Researcher: The target is a saposin B-type domain-containing protein from Plectus sambesii.

Its sequence, possibly a single domain, is: MKVLIVLAVLCAFVYAKPQEKGLGEEIECDLCHYFGPTLEDWADKELSEIDDFMKAECRMIPFIADKCVQWVADHLDEIVILLKTDECISGCIACNKVCGCDFTNCKPSCRKECPSC

The starting 81-residue minibinder is: NEIRRMSRAEKLRLLRRLKAEMRRVRARKNAEQLARDLERVRRAGGPGAEEEMRALVRDAGDRFVRMVPMLNRILEKIVLN

Computed backbone of the complex, before any changes:
Amino acid sequence: MKVLIVLAVLCAFVYAKPQEKGLGEEIECDLCHYFGPTLEDWADKELSEIDDFMKAECRMIPFIADKCVQWVADHLDEIVILLKTDECISGCIACNKVCGCDFTNCKPSCRKECPSC
Amino acid sequence: NEIRRMSRAEKLRLLRRLKAEMRRVRARKNAEQLARDLERVRRAGGPGAEEEMRALVRDAGDRFVRMVPMLNRILEKIVLN
Repeated sequence: MKVLIVLAVLCAFVYAKPQEKGLGEEIECDLCHYFGPTLEDWADKELSEIDDFMKAECRMIPFIADKCVQWVADHLDEIVILLKTDECISGCIACNKVCGCDFTNCKPSCRKECPSC
Repeated sequence: NEIRRMSRAEKLRLLRRLKAEMRRVRARKNAEQLARDLERVRRAGGPGAEEEMRALVRDAGDRFVRMVPMLNRILEKIVLN
């Protein structure tokens, strides 16, 4: 069976399925691990720049683009405030704290804003 | 509907195939986007273009490495749920 046929069947199944919150809740924690380095690298930028960039990134993620865009809209402000308030917090930890996710598996990082690095 | 009627063993075989095919498709699309980004920077030129191109390659690779596990979890939820 061709790759395109398999993906077309999967896409039709996903689009036909009703939207459910269960798919979104665990995804928020996955998004924090995906976006953590981006948030950290962009922490010195204006909120609108970060918002535009992350929503554009969301639109490239198959299956969850719309949920990802909404996730950015719901949480980015708080994440950015935390990153700007605590110069040494990693993007992974800041995001997971705001989203109520486990952050103990976040990799250590050394932000350019952190003086003790 | 069709996936819900499958046995667990059948679902796991389908999931393995879907993960492999999704990874191949995403790798191709990531490479295509990277090629467009590199050409844009090369044409713009100027000081620091080579360093910017190296950063683009590194960043695209890092994002791909992070994207695959996320997509695998999404596929797991779709097929096994």

What is the site like?

Modeller: It combines acidic helical residues, target E26, D30 and E57, with a hydrophobic surface running from Y34 and M60 to the I61–I64 loop. The binder presents two helices to it. All structures and binding outcomes here are computed, and none has been measured.

Researcher: Trial 1 changes the binder from R to I at position 26 and G to N at position 48. Gain or loss for binding?

Modeller: A large predicted gain, and both substitutions carry forward. In the first helix, binder R26 hydrogen-bonds to the backbone of target M60 and rests against P62. Isoleucine keeps only the P62 contact, while binder K29 gains contact with both. Loop position 48 has no lasting contact either way. A hydrophobic side chain may suit the proline ring, but neither substitution can be credited alone.

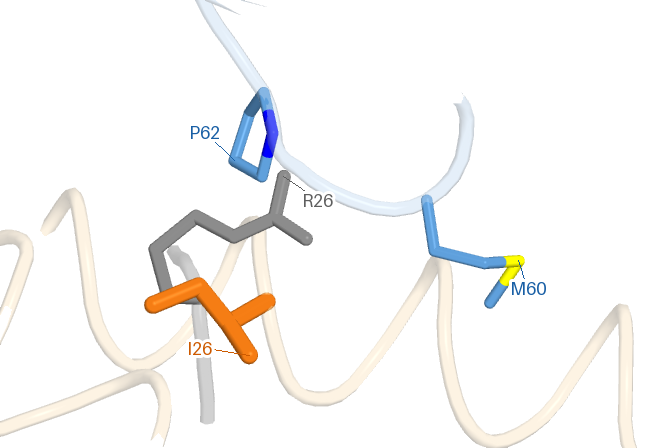
R to I at position 26, with the old side chain gray, the new one orange, and target M60 and P62 blue. Here and below, any dashes link polar atoms that lie close in one sampled model; the text counts only contacts that most of the models share.

Researcher: V to Y at position 25 with R to M at position 66: good idea or bad idea?

Modeller: Bad idea; predicted binding falls far below the best design so far. Binder Y25 adds target F63 to valine's P62 contact. In the second helix, M66 still touches target Y34 but loses arginine's hydrogen bond to its backbone, and the binder shifts. Either change could be responsible.

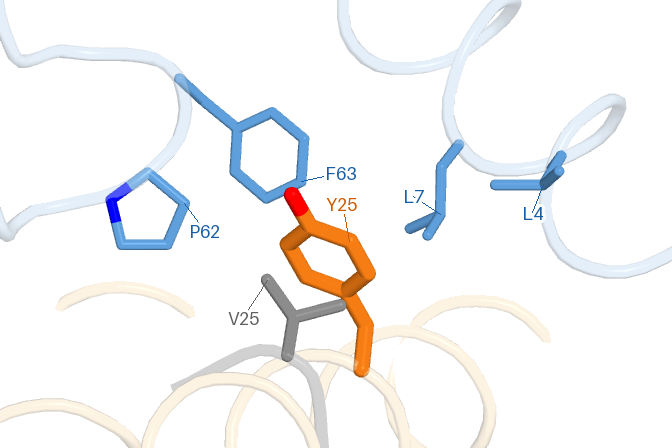
V to Y at position 25, with target L4, L7, P62 and F63.

Researcher: Rate L to P at position 18 as positive, negative or null for affinity.

Modeller: Positive, by prediction, so it is kept. This first-helix position trades target V6, L7 and L10 for I5 and V9. The binder resettles, bringing its M22 and L71 against target F13. Proline usually disrupts helices, so the benefit may come from that repositioning.

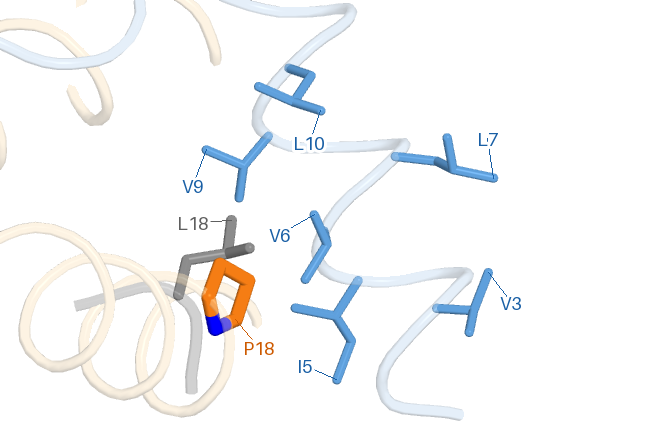
L to P at position 18, with target I5, V6, L7, V9 and L10.

Researcher: Weaker or stronger with R to L at position 66?

Modeller: Far weaker in the prediction. Binder R66 lies against target Y34 and hydrogen-bonds to its backbone, whereas the leucine variant cannot be placed reliably. Leucine's side chain cannot donate that bond, a plausible cause.

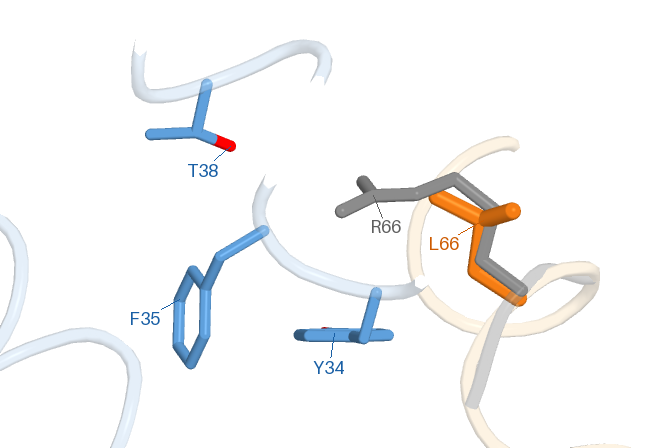
R to L at position 66, overlaid on the earlier pose, with target Y34, F35 and T38.

Researcher: Is R to I at position 66 a gain or a loss?

Modeller: A large predicted loss. Again, no dependable binding arrangement emerges. Hydrophobic bulk alone seems unable to replace arginine's reach and hydrogen bonding at target Y34.

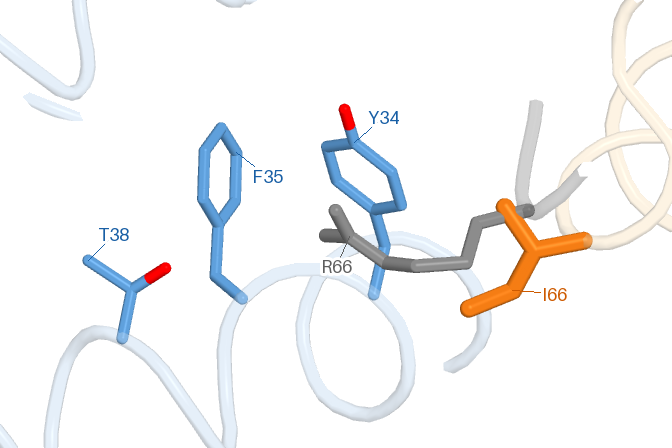
R to I at position 66, with target Y34, F35 and T38.

Researcher: R to Y at position 63: good idea or bad?

Modeller: Bad; modelled binding drops sharply. Binder R63, in the second helix, forms a salt bridge with target E57 and touches M60. With tyrosine, the binder's placement becomes uncertain, perhaps because a neutral ring cannot replace the charge pairing.

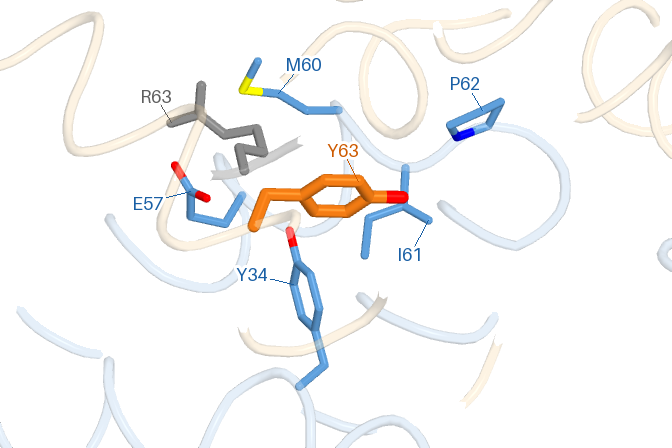
R to Y at position 63, overlaid on the earlier pose, with target Y34, E57 and M60.

Researcher: How does M to V at position 67 rate for affinity?

Modeller: Strongly negative, as computed. Binder M67, also in the second helix, spans target Y34 and I61. Valine reaches only Y34, and the binder moves, losing some first-helix contacts. The shorter, branched side chain probably cannot bridge this hydrophobic surface.

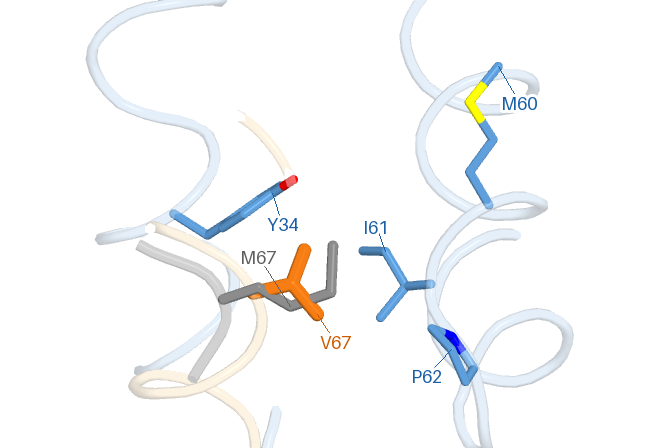
M to V at position 67, with target Y34, M60, I61 and P62.

Researcher: Weaker or stronger with R to P at position 17?

Modeller: Predicted to be much weaker. Binder R17 leans on target I5, while proline only grazes V6. Binder P18 also loses target I5, and binder L71 loses target F13. Consecutive prolines may distort the first helix too much.

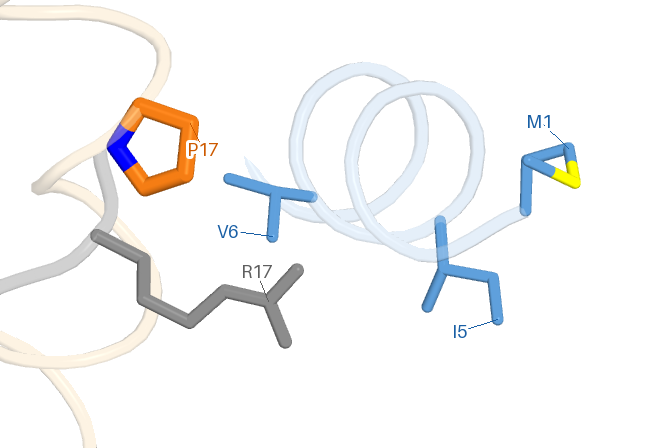
R to P at position 17, with target M1, I5 and V6.

Researcher: Gain or loss for P to L at position 18 with M to I at position 70?

Modeller: A large computed loss. Beforehand, binder P18 touches target I5 and V9, and second-helix M70 nestles among target D30, L31, Y34 and I61. The variant has no trustworthy placement. Branched isoleucine may fit poorly where flexible methionine sits, but this trial does not separate the substitutions.

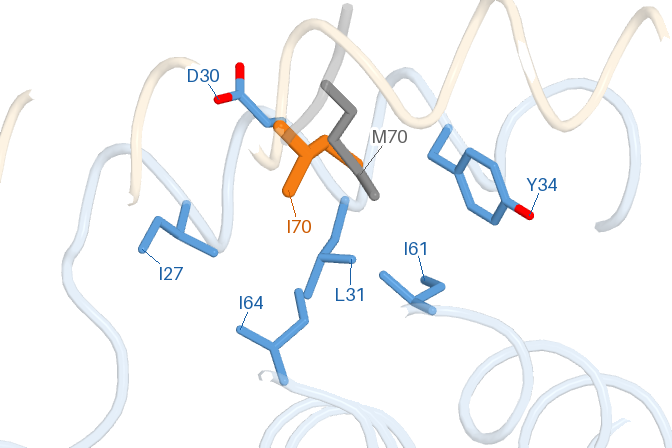
M to I at position 70, with target D30, L31, Y34 and I61.

Researcher: Is V to A at position 41 a good idea or a bad one?

Modeller: Neither, really. Predicted binding holds about steady, and valine stays. Neither side chain makes lasting target contact from this first-helix position, which probably explains the indifference.

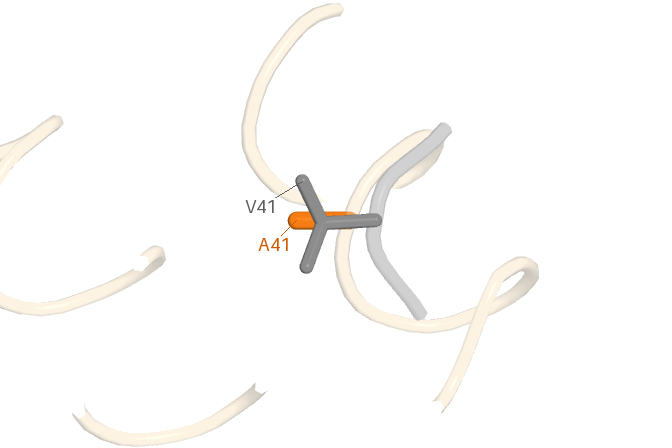
V to A at position 41, with no target residue near enough to show.

Researcher: Positive, negative or null for M to G at position 22?

Modeller: Positive in the prediction, and it carries forward. Binder M22, in the first helix, presses against target F13 and F63, while glycine only brushes P62 and F63. The binder shifts, its E2 and I3 meeting target I5 and its L14 meeting target K2. Removing bulk may let it settle better beside the target loop.

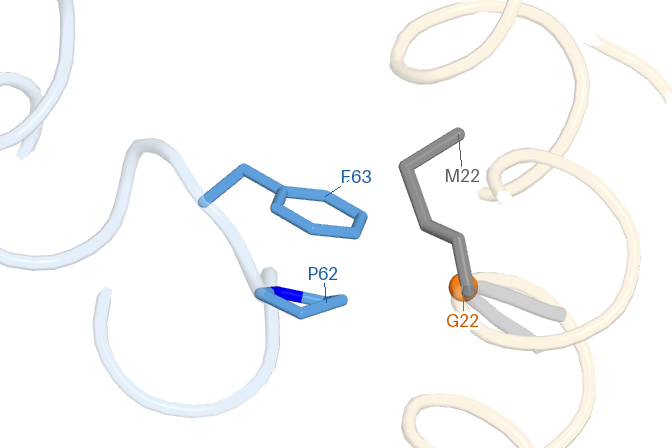
M to G at position 22, with the old binder overlaid on the new pose beside target P62 and F63.

Researcher: Weaker or stronger with Q to A at position 33?

Modeller: Neither, as modelled, so glutamine stays. Binder Q33, in the first helix, rests on target M60, which alanine hardly reaches. That contact appears to contribute little.

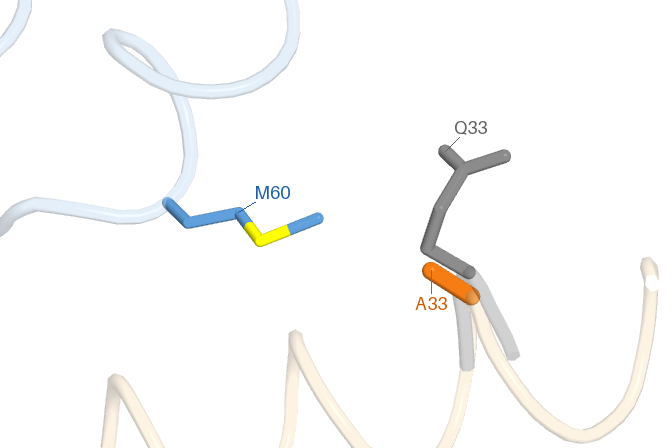
Q to A at position 33, with target M60.

Researcher: Is P to L at position 18 with A to S at position 31 a gain or a loss?

Modeller: A predicted gain, and both join the best design so far. Position 18 exchanges target L10 for F63, which binder E21 now touches too, while binder E2, I3 and L14 lose their contacts near the target's N-terminus. First-helix position 31 has no persistent contact before or after. Proline wins at 18 earlier, so the preference may depend on having glycine at 22, though serine's contribution cannot be excluded.

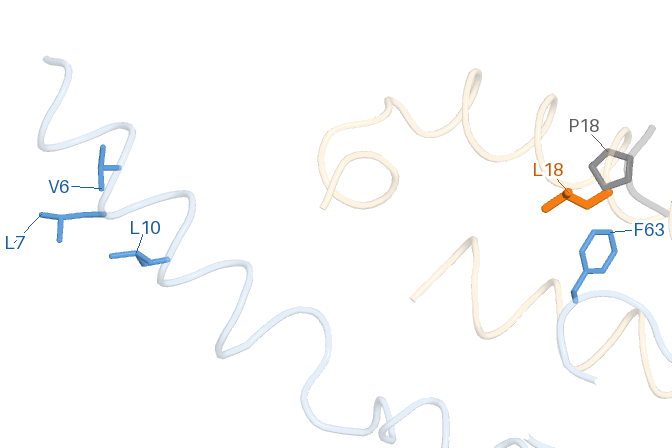
P to L at position 18, with target V6, L7, L10 and F63.

Researcher: G to W at position 22 with R to Y at position 66: good idea or bad?

Modeller: Bad; expected binding falls steeply. The variant cannot be positioned with confidence. Tryptophan may crowd target P62 and F63, which glycine just skims, and tyrosine may not reproduce arginine's bond to the target Y34 backbone. Their separate effects are unknown.

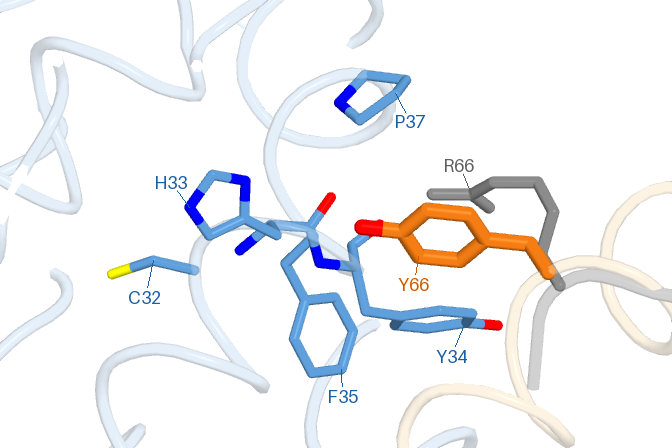
R to Y at position 66, overlaid on the earlier pose, with target H33, Y34, F35 and P37.

Researcher: Rate G to F at position 22 on its own.

Modeller: Negative for predicted affinity. Phenylalanine makes fuller contact with target P62 and F63, and binder I78 also reaches F63, but binder L18, E21 and L71 all lose that ring. The added bulk seems to displace more useful packing.

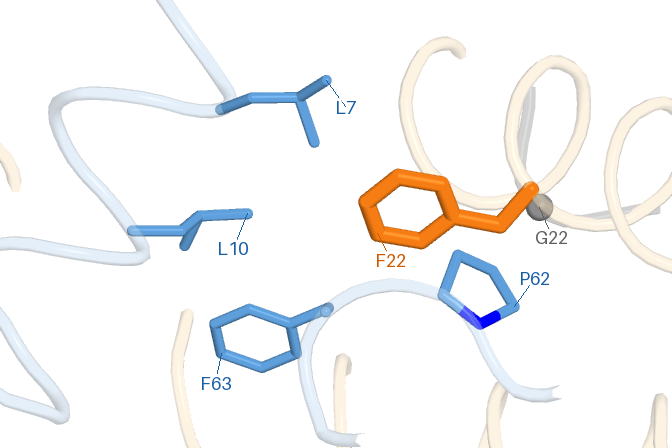
G to F at position 22, with the old binder overlaid on the new pose beside target L7, L10, P62 and F63.

Researcher: Weaker or stronger with V to P at position 65 and N to Q at position 81?

Modeller: Far weaker, by prediction. Position 65 has no lasting target contact either way, and the terminal loop residue 81 loses only a faint touch on target L23. Yet the binder shifts: its L18 and E21 leave target F63, and its V25 leaves target P62. Proline may deform the second helix beside binder R66, although its effect is not isolated.

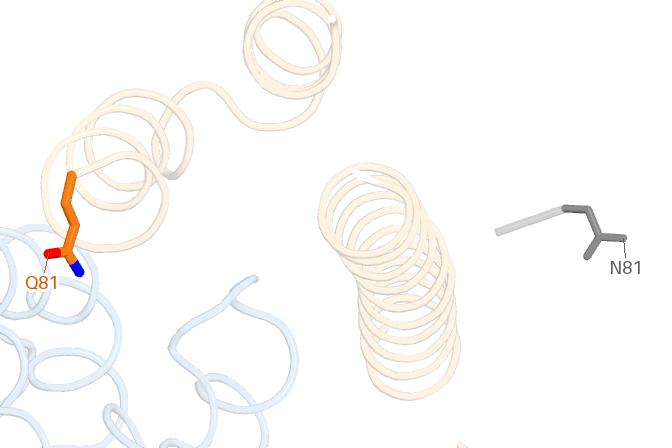
N to Q at position 81, with the old binder overlaid on the new pose and no target residue near enough to show.

Researcher: Which design is best overall?

Modeller: The design from trial 13, predicted to bind far better than the start: NEIRRMSRAEKLRLLRRLKAEGRRVIARKNSEQLARDLERVRRAGGPNAEEEMRALVRDAGDRFVRMVPMLNRILEKIVLN

It carries M to G at position 22, R to I at position 26, A to S at position 31 and G to N at position 48. Position 18 is leucine again.

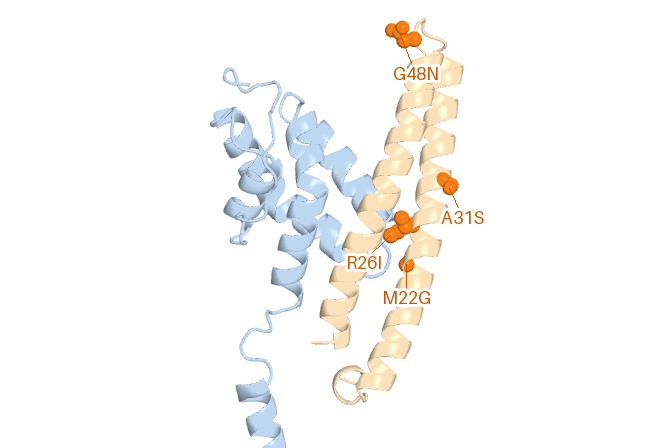
The final complex, with the target pale blue, the binder pale orange and side chains that differ from the start as orange spheres.

Researcher: What does this target want from a binder?

Modeller: The predictions favor a second helix with positive charges around a hydrophobic face. Single substitutions support binder R63 for pairing with target E57, R66 for bonding to the target Y34 backbone, and a long, flexible M67 for spanning target Y34 and I61. Binder M70 shares that surface, though its only test is paired. Judging by contacts alone, hydrophobic binder L71, I74 and L75 suit the target's I61–I64 loop, while basic R73 and K77 suit target D30.

On the first helix, they favor binder L18 against target F63, V25 and I26 against target P62, and glycine at 22, apparently to leave room. Positions 33 and 41 tolerate alanine. They argue against bulk at 22, losing arginine at 63 or 66, and shortening 67. Helical prolines call for caution: one helps predicted binding at 18 in one setting, but the variants with proline at 17 or 65 fare far worse.